# Designing a minibinder for a Draconibacterium META domain-containing protein

The target was a META domain-containing protein from Draconibacterium.

Target sequence: MKRAKLILFFVLSGLLFNACNDDCDCNGQMLGQWEIADFVSVESSTYPKDDNYSPLIEFNRDSTYDLALDVNVCGGEYSLSSTDSISISSAGCTKICCDSEFSKKITTMLPRISTWSINGDELRLTVDGWGWINLNRVSK

Starting binder sequence: QEYPLSDFPPAFRRRIARILARFVRRKGEPVDEDNPFTYEIEDDENVYVVYARDGELYVIVVPKQ

Modelled complex:
Amino acid sequence: MKRAKLILFFVLSGLLFNACNDDCDCNGQMLGQWEIADFVSVESSTYPKDDNYSPLIEFNRDSTYDLALDVNVCGGEYSLSSTDSISISSAGCTKICCDSEFSKKITTMLPRISTWSINGDELRLTVDGWGWINLNRVSK
Amino acid sequence: QEYPLSDFPPAFRRRIARILARFVRRKGEPVDEDNPFTYEIEDDENVYVVYARDGELYVIVVPKQ
């Protein structure tokens, strides 16, 4: 009767909660390729972006990242902690002349990033006291 | 001083292999004198310059001041 249905429903709801938690991809939202669109800071006008190229960053499941700049490729490691915190290592890069000043600036800012937020296909990486980098998910 | 990449820990060697593979894929050409491979990374103590010579990979370790 009512109590038996409530108990069964309560147990089923508990199983559904566990299944939803197991299926939650909260950290997985970052995985994949992102196009670096621009950054917003007092320095934005000093480092204009070339309309013909956007750097690409890929966050991998093995906690590595890959960064494709104008001519060079770079890589490093990242880690996510707490709800919205990220730590990104300094990039190691190939040394071909020459990446744009925008790309070089983005590369130097990576290890200063502290927080992330995602709204659909938009990613924001924030550097406290400086500003943020806007990224768009690359469709697959 | 210059050391062969084989002297380095597996994690470091894997990082270099990953970067080299992406470099070759993006260039569409093998590494040679016309398409040199040079890679730079650092930690708290050193700067590491990885480069290709005669089909082998070498690392120069430069201490930070």

All structures and binding effects described here were computed, not measured.

1. I41H/E42P was predicted to improve binding greatly. The starting design had no reliable placement on the target, but this variant did. In a binder loop, His41 hydrogen-bonded to the backbone of target Ser90 and lay against Ser90 and Gly92, while its neighbor Pro42 grazed target Ser90 and Ala91. Histidine offers both a flat ring and polar nitrogens, and proline may have steadied the loop. The pair became the running best.

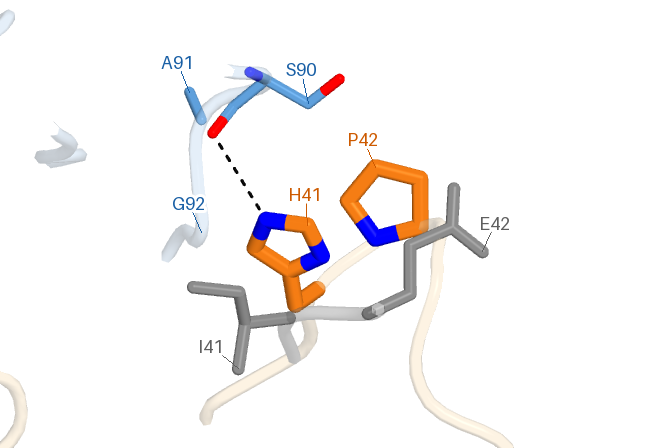
I41H/E42P beside target Ser90, Ala91 and Gly92, with old side chains in gray, new ones in orange and target residues in blue. Dashes in these pictures mark polar contacts in a single prediction; the text counts only contacts that most of the models share.

2. T38M/E40I had a strongly negative predicted effect. In the running best, Thr38 and Glu40 of the binder's first strand made backbone hydrogen bonds to target Lys95 and Cys93, respectively, and Glu40 formed a salt bridge with Lys95. The variant could not be placed reliably. Isoleucine cannot pair with a charge, which may explain the loss, though Met38 could share the blame.

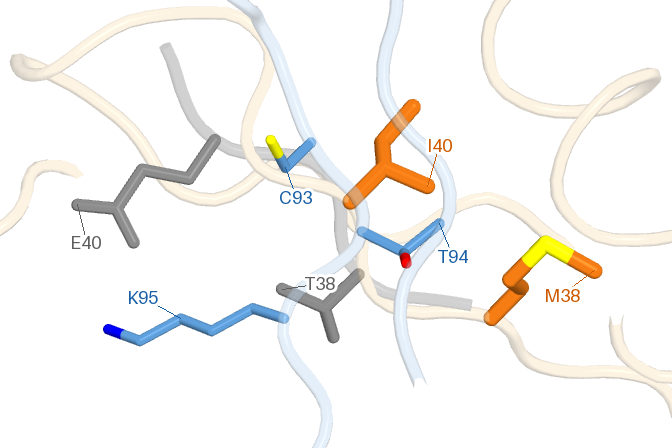
T38M/E40I near target Cys93, Thr94 and Lys95, with the variant laid onto the earlier design's pose.

3. R22A/D32S/T38I left predicted binding about the same, and the running best stood. On the binder's helix, Ala22 gave up arginine's salt bridge to target Asp66 but still touched target Val73. Binder Ile38 kept threonine's contacts with target Lys95, and loop position 32 stayed clear of the target. The salt bridge seemed dispensable, as did the contacts that binder Phe23 lost with target Thr94 and Ile96.

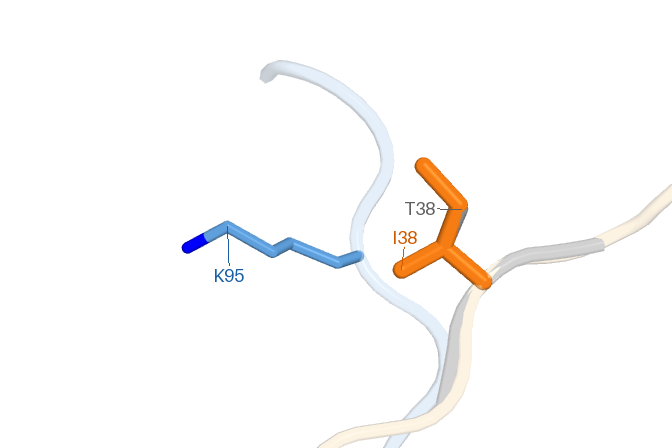
T38I beside target Lys95.

4. R15Q/R22A gave a better predicted binder and was carried forward. Binder Ala22 again kept only the contact with target Val73. Earlier in the helix, Gln15 traded arginine's salt bridge with target Glu77 for a hydrogen bond to the backbone of target Gly75. Glycine leaves its backbone accessible, which may suit a neutral amide. Since R22A had been part of an unchanged result, Gln15 was the likelier contributor, though it was never tested alone.

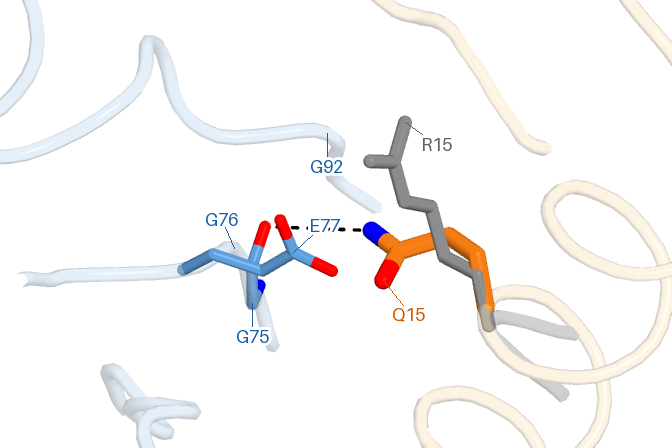
R15Q near target Gly75, Gly76, Glu77 and Gly92.

5. T38I/V62L was predicted to destabilize the complex and was dropped. Binder Ile38 preserved the backbone bond and side-chain contact with target Lys95, and position 62, in the binder's third strand, made no lasting contact with either side chain. Binder Tyr39 lost its contact with target Cys93, hinting at a shifted strand, but the edited residues' own contacts did not explain the decline.

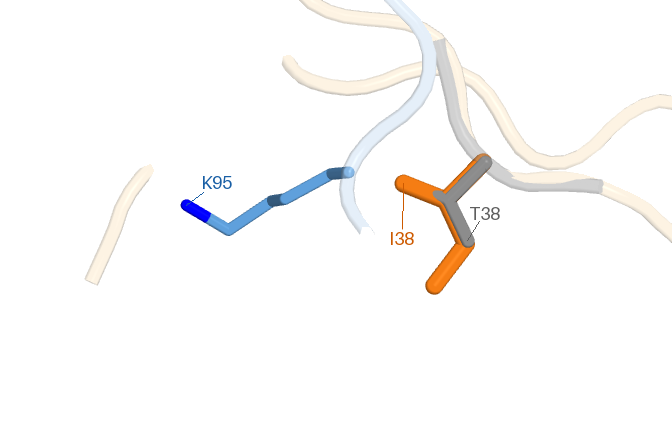
T38I next to target Lys95.

6. With R26K/K27Q, the predicted effect was negative. Arg26 on the binder's helix had hydrogen-bonded to the backbone of target Leu69, Asp70 and Asn72. Lysine kept the Leu69 bond and still rested against target Val71 and Val73, while binder Gln27 only brushed target Val71 and Ile96. Arginine's broad guanidinium group may span this loop more easily, but either edit could have been responsible, and neither was kept.

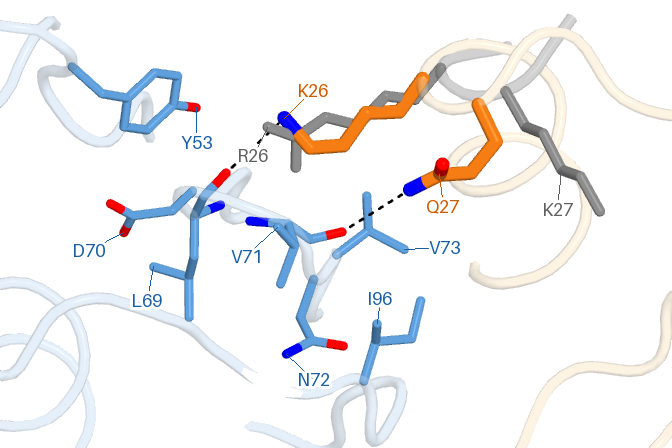
R26K/K27Q near target Tyr53, Leu69 through Val73, and Ile96.

7. I19L/F37H was a much poorer predicted binder, with no dependable position on the target. Binder Ile19, in the helix, had sat against target Val73 and Cys74, and binder Phe37, in the first strand, against target Thr94. Leucine branches differently and histidine is more polar than phenylalanine, so either may have spoiled this nonpolar fit.

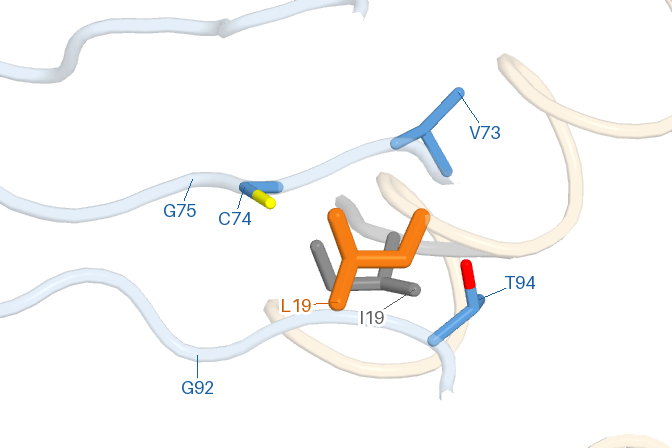
I19L near target Val73, Cys74, Gly75, Gly92 and Thr94.

8. R18Y/P42L was predicted to impair binding severely, and the complex lost its defined arrangement. Arg18 on the binder's helix had leaned on target Thr64, where a rigid ring might fit less well than a flexible chain. Binder Pro42 had only skimmed target Ser90 and Ala91, so any cost of replacing it more plausibly came from loop shape.

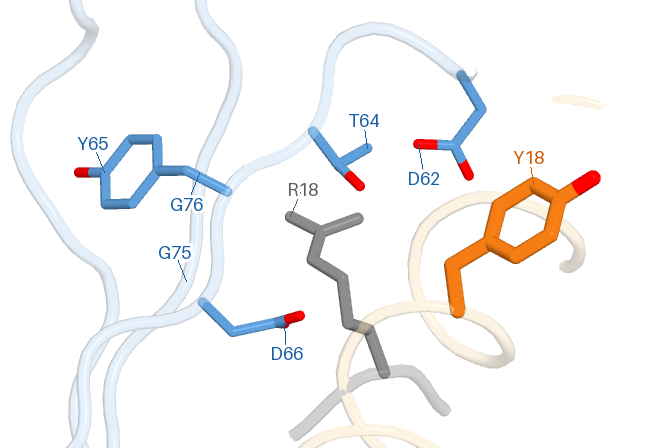
R18Y near target Asp62, Thr64, Tyr65, Asp66, Gly75 and Gly76.

9. For H41G/P42L, the predicted effect was again strongly negative, and no convincing placement emerged. Glycine removed the binder side chain that had bonded to target Ser90 and covered Gly92, while leucine removed proline's backbone restraint. The loop probably became looser and had less to hold on with.

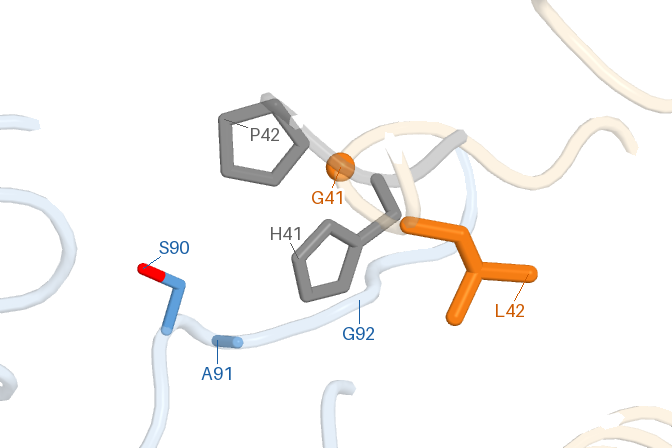
H41G/P42L beside target Ser90, Ala91 and Gly92.

10. Y3P/H41N was predicted to destabilize the complex greatly. Binder Asn41 held none of histidine's contacts with target Ser90 and Gly92, and position 3 remained away from the interface. Binder Ala22 and Arg26 also slipped off target Val73. A new hydrogen bond from Arg26 to target Tyr53 and closer contact by binder Pro42 apparently did not compensate.

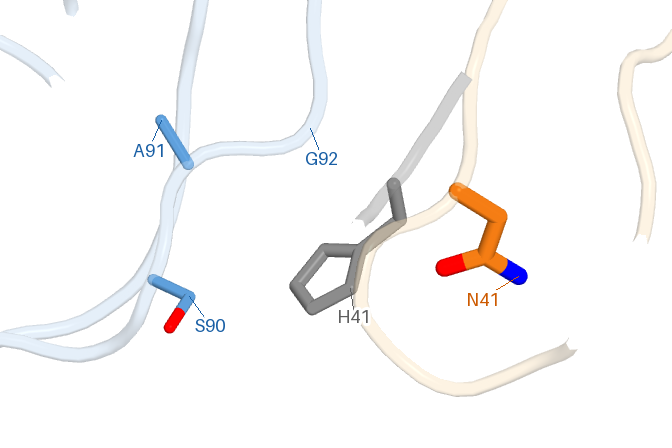
H41N beside target Ser90, Ala91 and Gly92.

11. R18N/Y39F/E40K made a far poorer predicted binder whose placement was uncertain. Previously, binder Arg18 had touched target Thr64, and binder Tyr39 had lain over target Gly92 and Cys93. The clearest suspect was E40K, which put a positive charge where glutamate had paired with target Lys95, although the shorter Asn18 and the missing tyrosine hydroxyl may also have mattered.

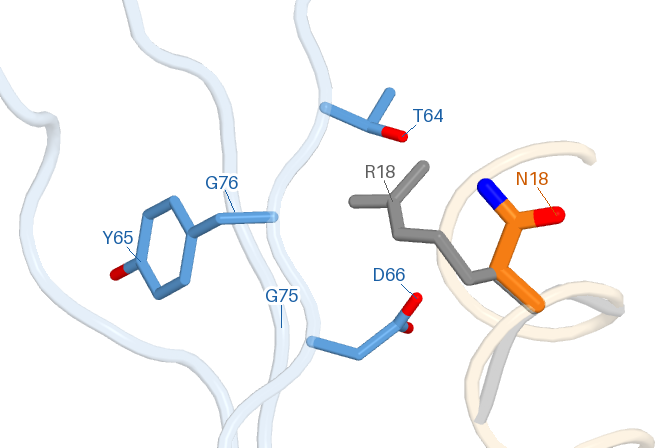
R18N near target Thr64, Tyr65, Asp66, Gly75 and Gly76, with the variant laid onto the earlier design's pose.

12. L20A/T38I/E56R was predicted to stabilize the complex and became the running best. Binder Ile38 made the same contacts with target Lys95 as threonine had, while positions 20 in the helix and 56 in the third strand had no lasting target contact before or after. Binder Pro42 settled against target Ser90, and binder Phe23 withdrew from target Val73, Thr94 and Ile96. These shifts offered no clear explanation, and T38I had now accompanied unchanged, poorer and better predictions.

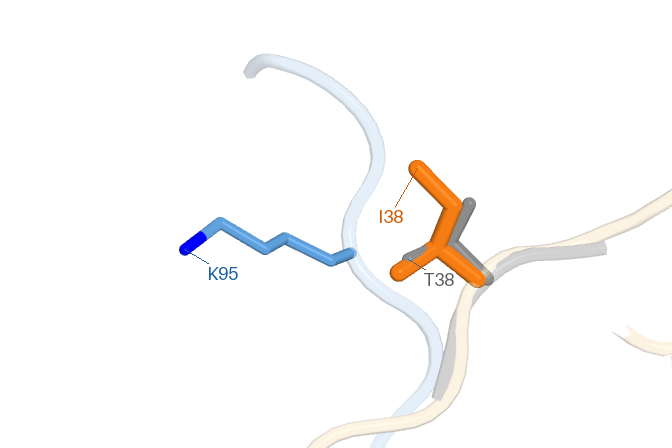
T38I alongside target Lys95.

13. Q15S/R26N/E40P was predicted to impair binding heavily, leaving no trustworthy model of the complex. Serine and asparagine were probably too short to reach the target backbone as binder Gln15 had at Gly75 and binder Arg26 had at Leu69 and Asp70. Proline at binder position 40 lacked both the charge for target Lys95 and a backbone NH, making it a poor candidate for strand pairing with target Cys93.

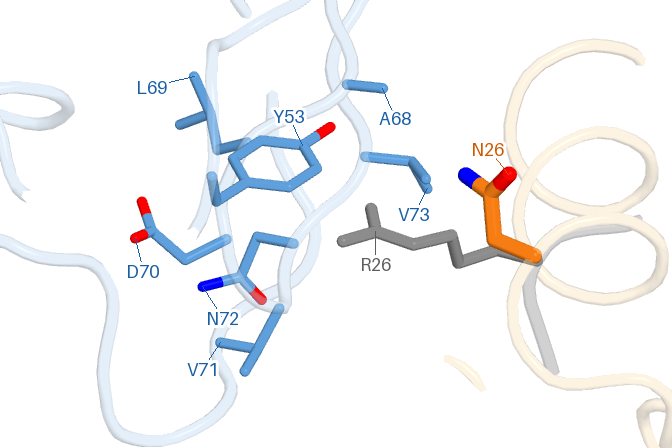
R26N near target Tyr53 and Ala68 through Val73, with the variant laid onto the earlier design's pose.

14. R26M/H41N had a negative predicted effect. Binder Met26 lay along target Val71, Asn72 and Val73 but could not replace arginine's hydrogen bonds to target Leu69 and Asp70. This time binder Asn41 kept the bond to target Ser90 and the contact with Gly92, though it no longer nestled against Ser90. Gains elsewhere, including a salt bridge from binder Arg18 to target Asp66, seemed insufficient to offset the losses.

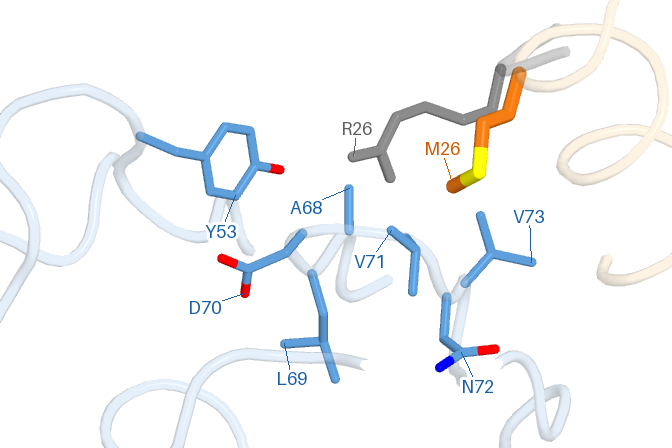
R26M near target Tyr53 and Ala68 through Val73.

15. Q15W/A22S was a much poorer predicted binder. Binder Trp15 spread across target Thr64, Gly75, Gly76 and Glu77 but lost the hydrogen bond to Gly75. Binder Ser22 still touched target Val73, now bringing a hydroxyl to a nonpolar neighbor. Binder Arg18 gained polar contacts with target Asp62, Thr64 and Asp66, while binder Pro42 left target Ser90. The bulky indole may have nudged the binder into a less favorable fit.

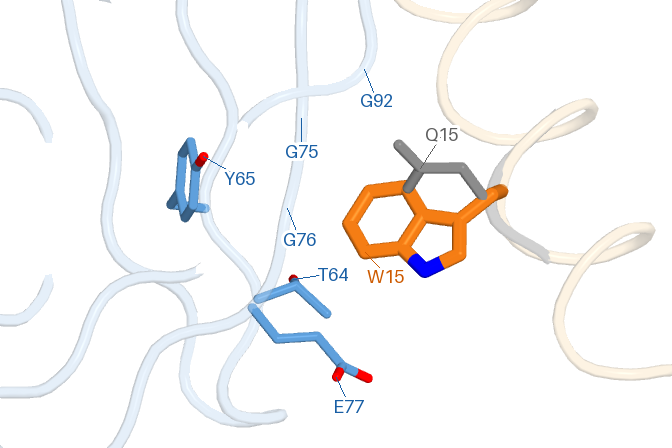
Q15W near target Thr64, Tyr65, Gly75, Gly76, Glu77 and Gly92.

16. R26K/H41Q/P42E was predicted to destabilize the complex. Binder Lys26 retained the bonds to target Leu69 and Asp70, which pointed suspicion toward the loop edits. Binder Gln41 touched target Gly92 but lost its hold on Ser90, and binder Glu42 made no lasting contact. Binder Ile19 also came off target Val73, while Arg18 gained bonds to target Tyr65 and Asp66.

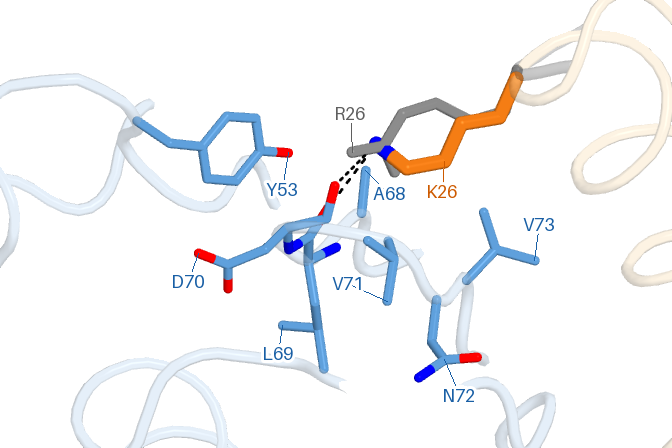
R26K near target Tyr53 and Ala68 through Val73.

17. R26K/V62L had an essentially neutral predicted effect and did not displace the running best. Binder Lys26 kept the bonds to target Leu69 and Asp70 and the contact with Val73, and also touched Val71. Binder Leu62 stayed off the interface. Lysine could apparently stand in for arginine here, suggesting that the earlier declines with R26K depended on the accompanying edits or the surrounding sequence.

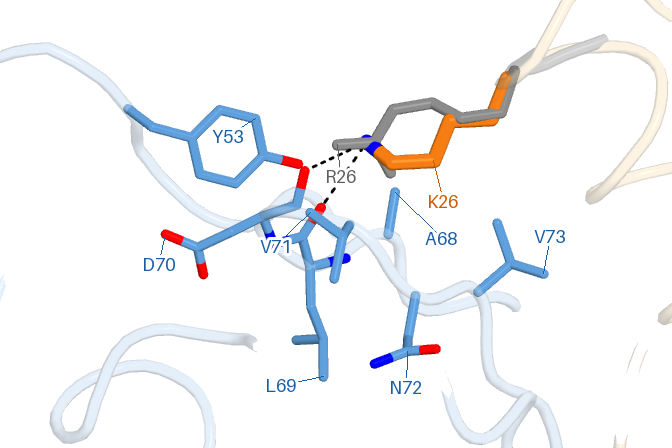
R26K beside target Leu69, Asp70, Val71, Asn72 and Val73.

The best design overall came from variant 12 and carried R15Q/L20A/R22A/T38I/I41H/E42P/E56R. It was a far better predicted binder than the start, with a confidently modelled interface.

Final binder sequence: QEYPLSDFPPAFRRQIARIAAAFVRRKGEPVDEDNPFIYEHPDDENVYVVYARDGRLYVIVVPKQ

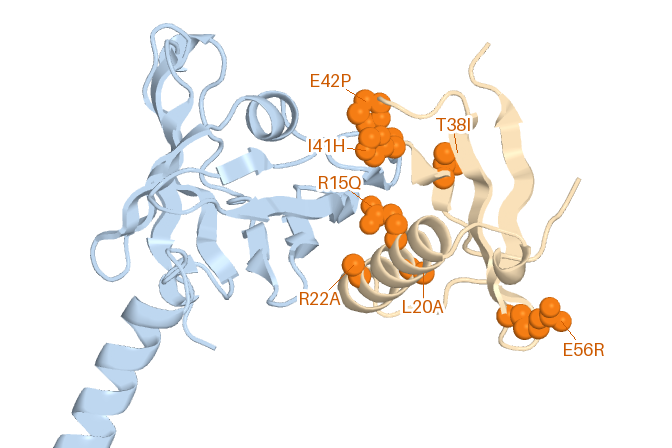
The final complex, with the target in pale blue, the binder in pale orange and side chains that differ from the start as orange spheres.

The predictions favor a binder that grips this target with a strand, the loop after it and a helix, although the edits came in groups and each position's role is inferred. On the binder's strand, they favor backbone pairing from positions 38 and 40 to target Lys95 and Cys93, with threonine or isoleucine at 38 and a glutamate at 40 for the lysine's charge. Aromatic Phe37 and Tyr39 cover target Thr94 and Gly92. In the loop, they favor His41 followed by Pro42 against target Ser90, and every variant that replaced either fared worse.

On the binder's helix, the predictions favor glutamine at 15 for the backbone of target Gly75, arginine at 18 against target Thr64, and isoleucine at 19 with a small alanine at 22 around target Val73. Position 26 appears to need a long, positive hydrogen-bond donor, arginine or sometimes lysine, for the backbone of target Leu69 and Asp70. The changes to avoid are removing or reversing the charge at 40, putting proline in the paired strand, placing bulky rings at 15 or 18, and making position 26 short or nonpolar. Salt bridges to target Asp66 and Glu77 appear optional, since the predictions more often favored hydrogen bonds to the target's exposed backbone.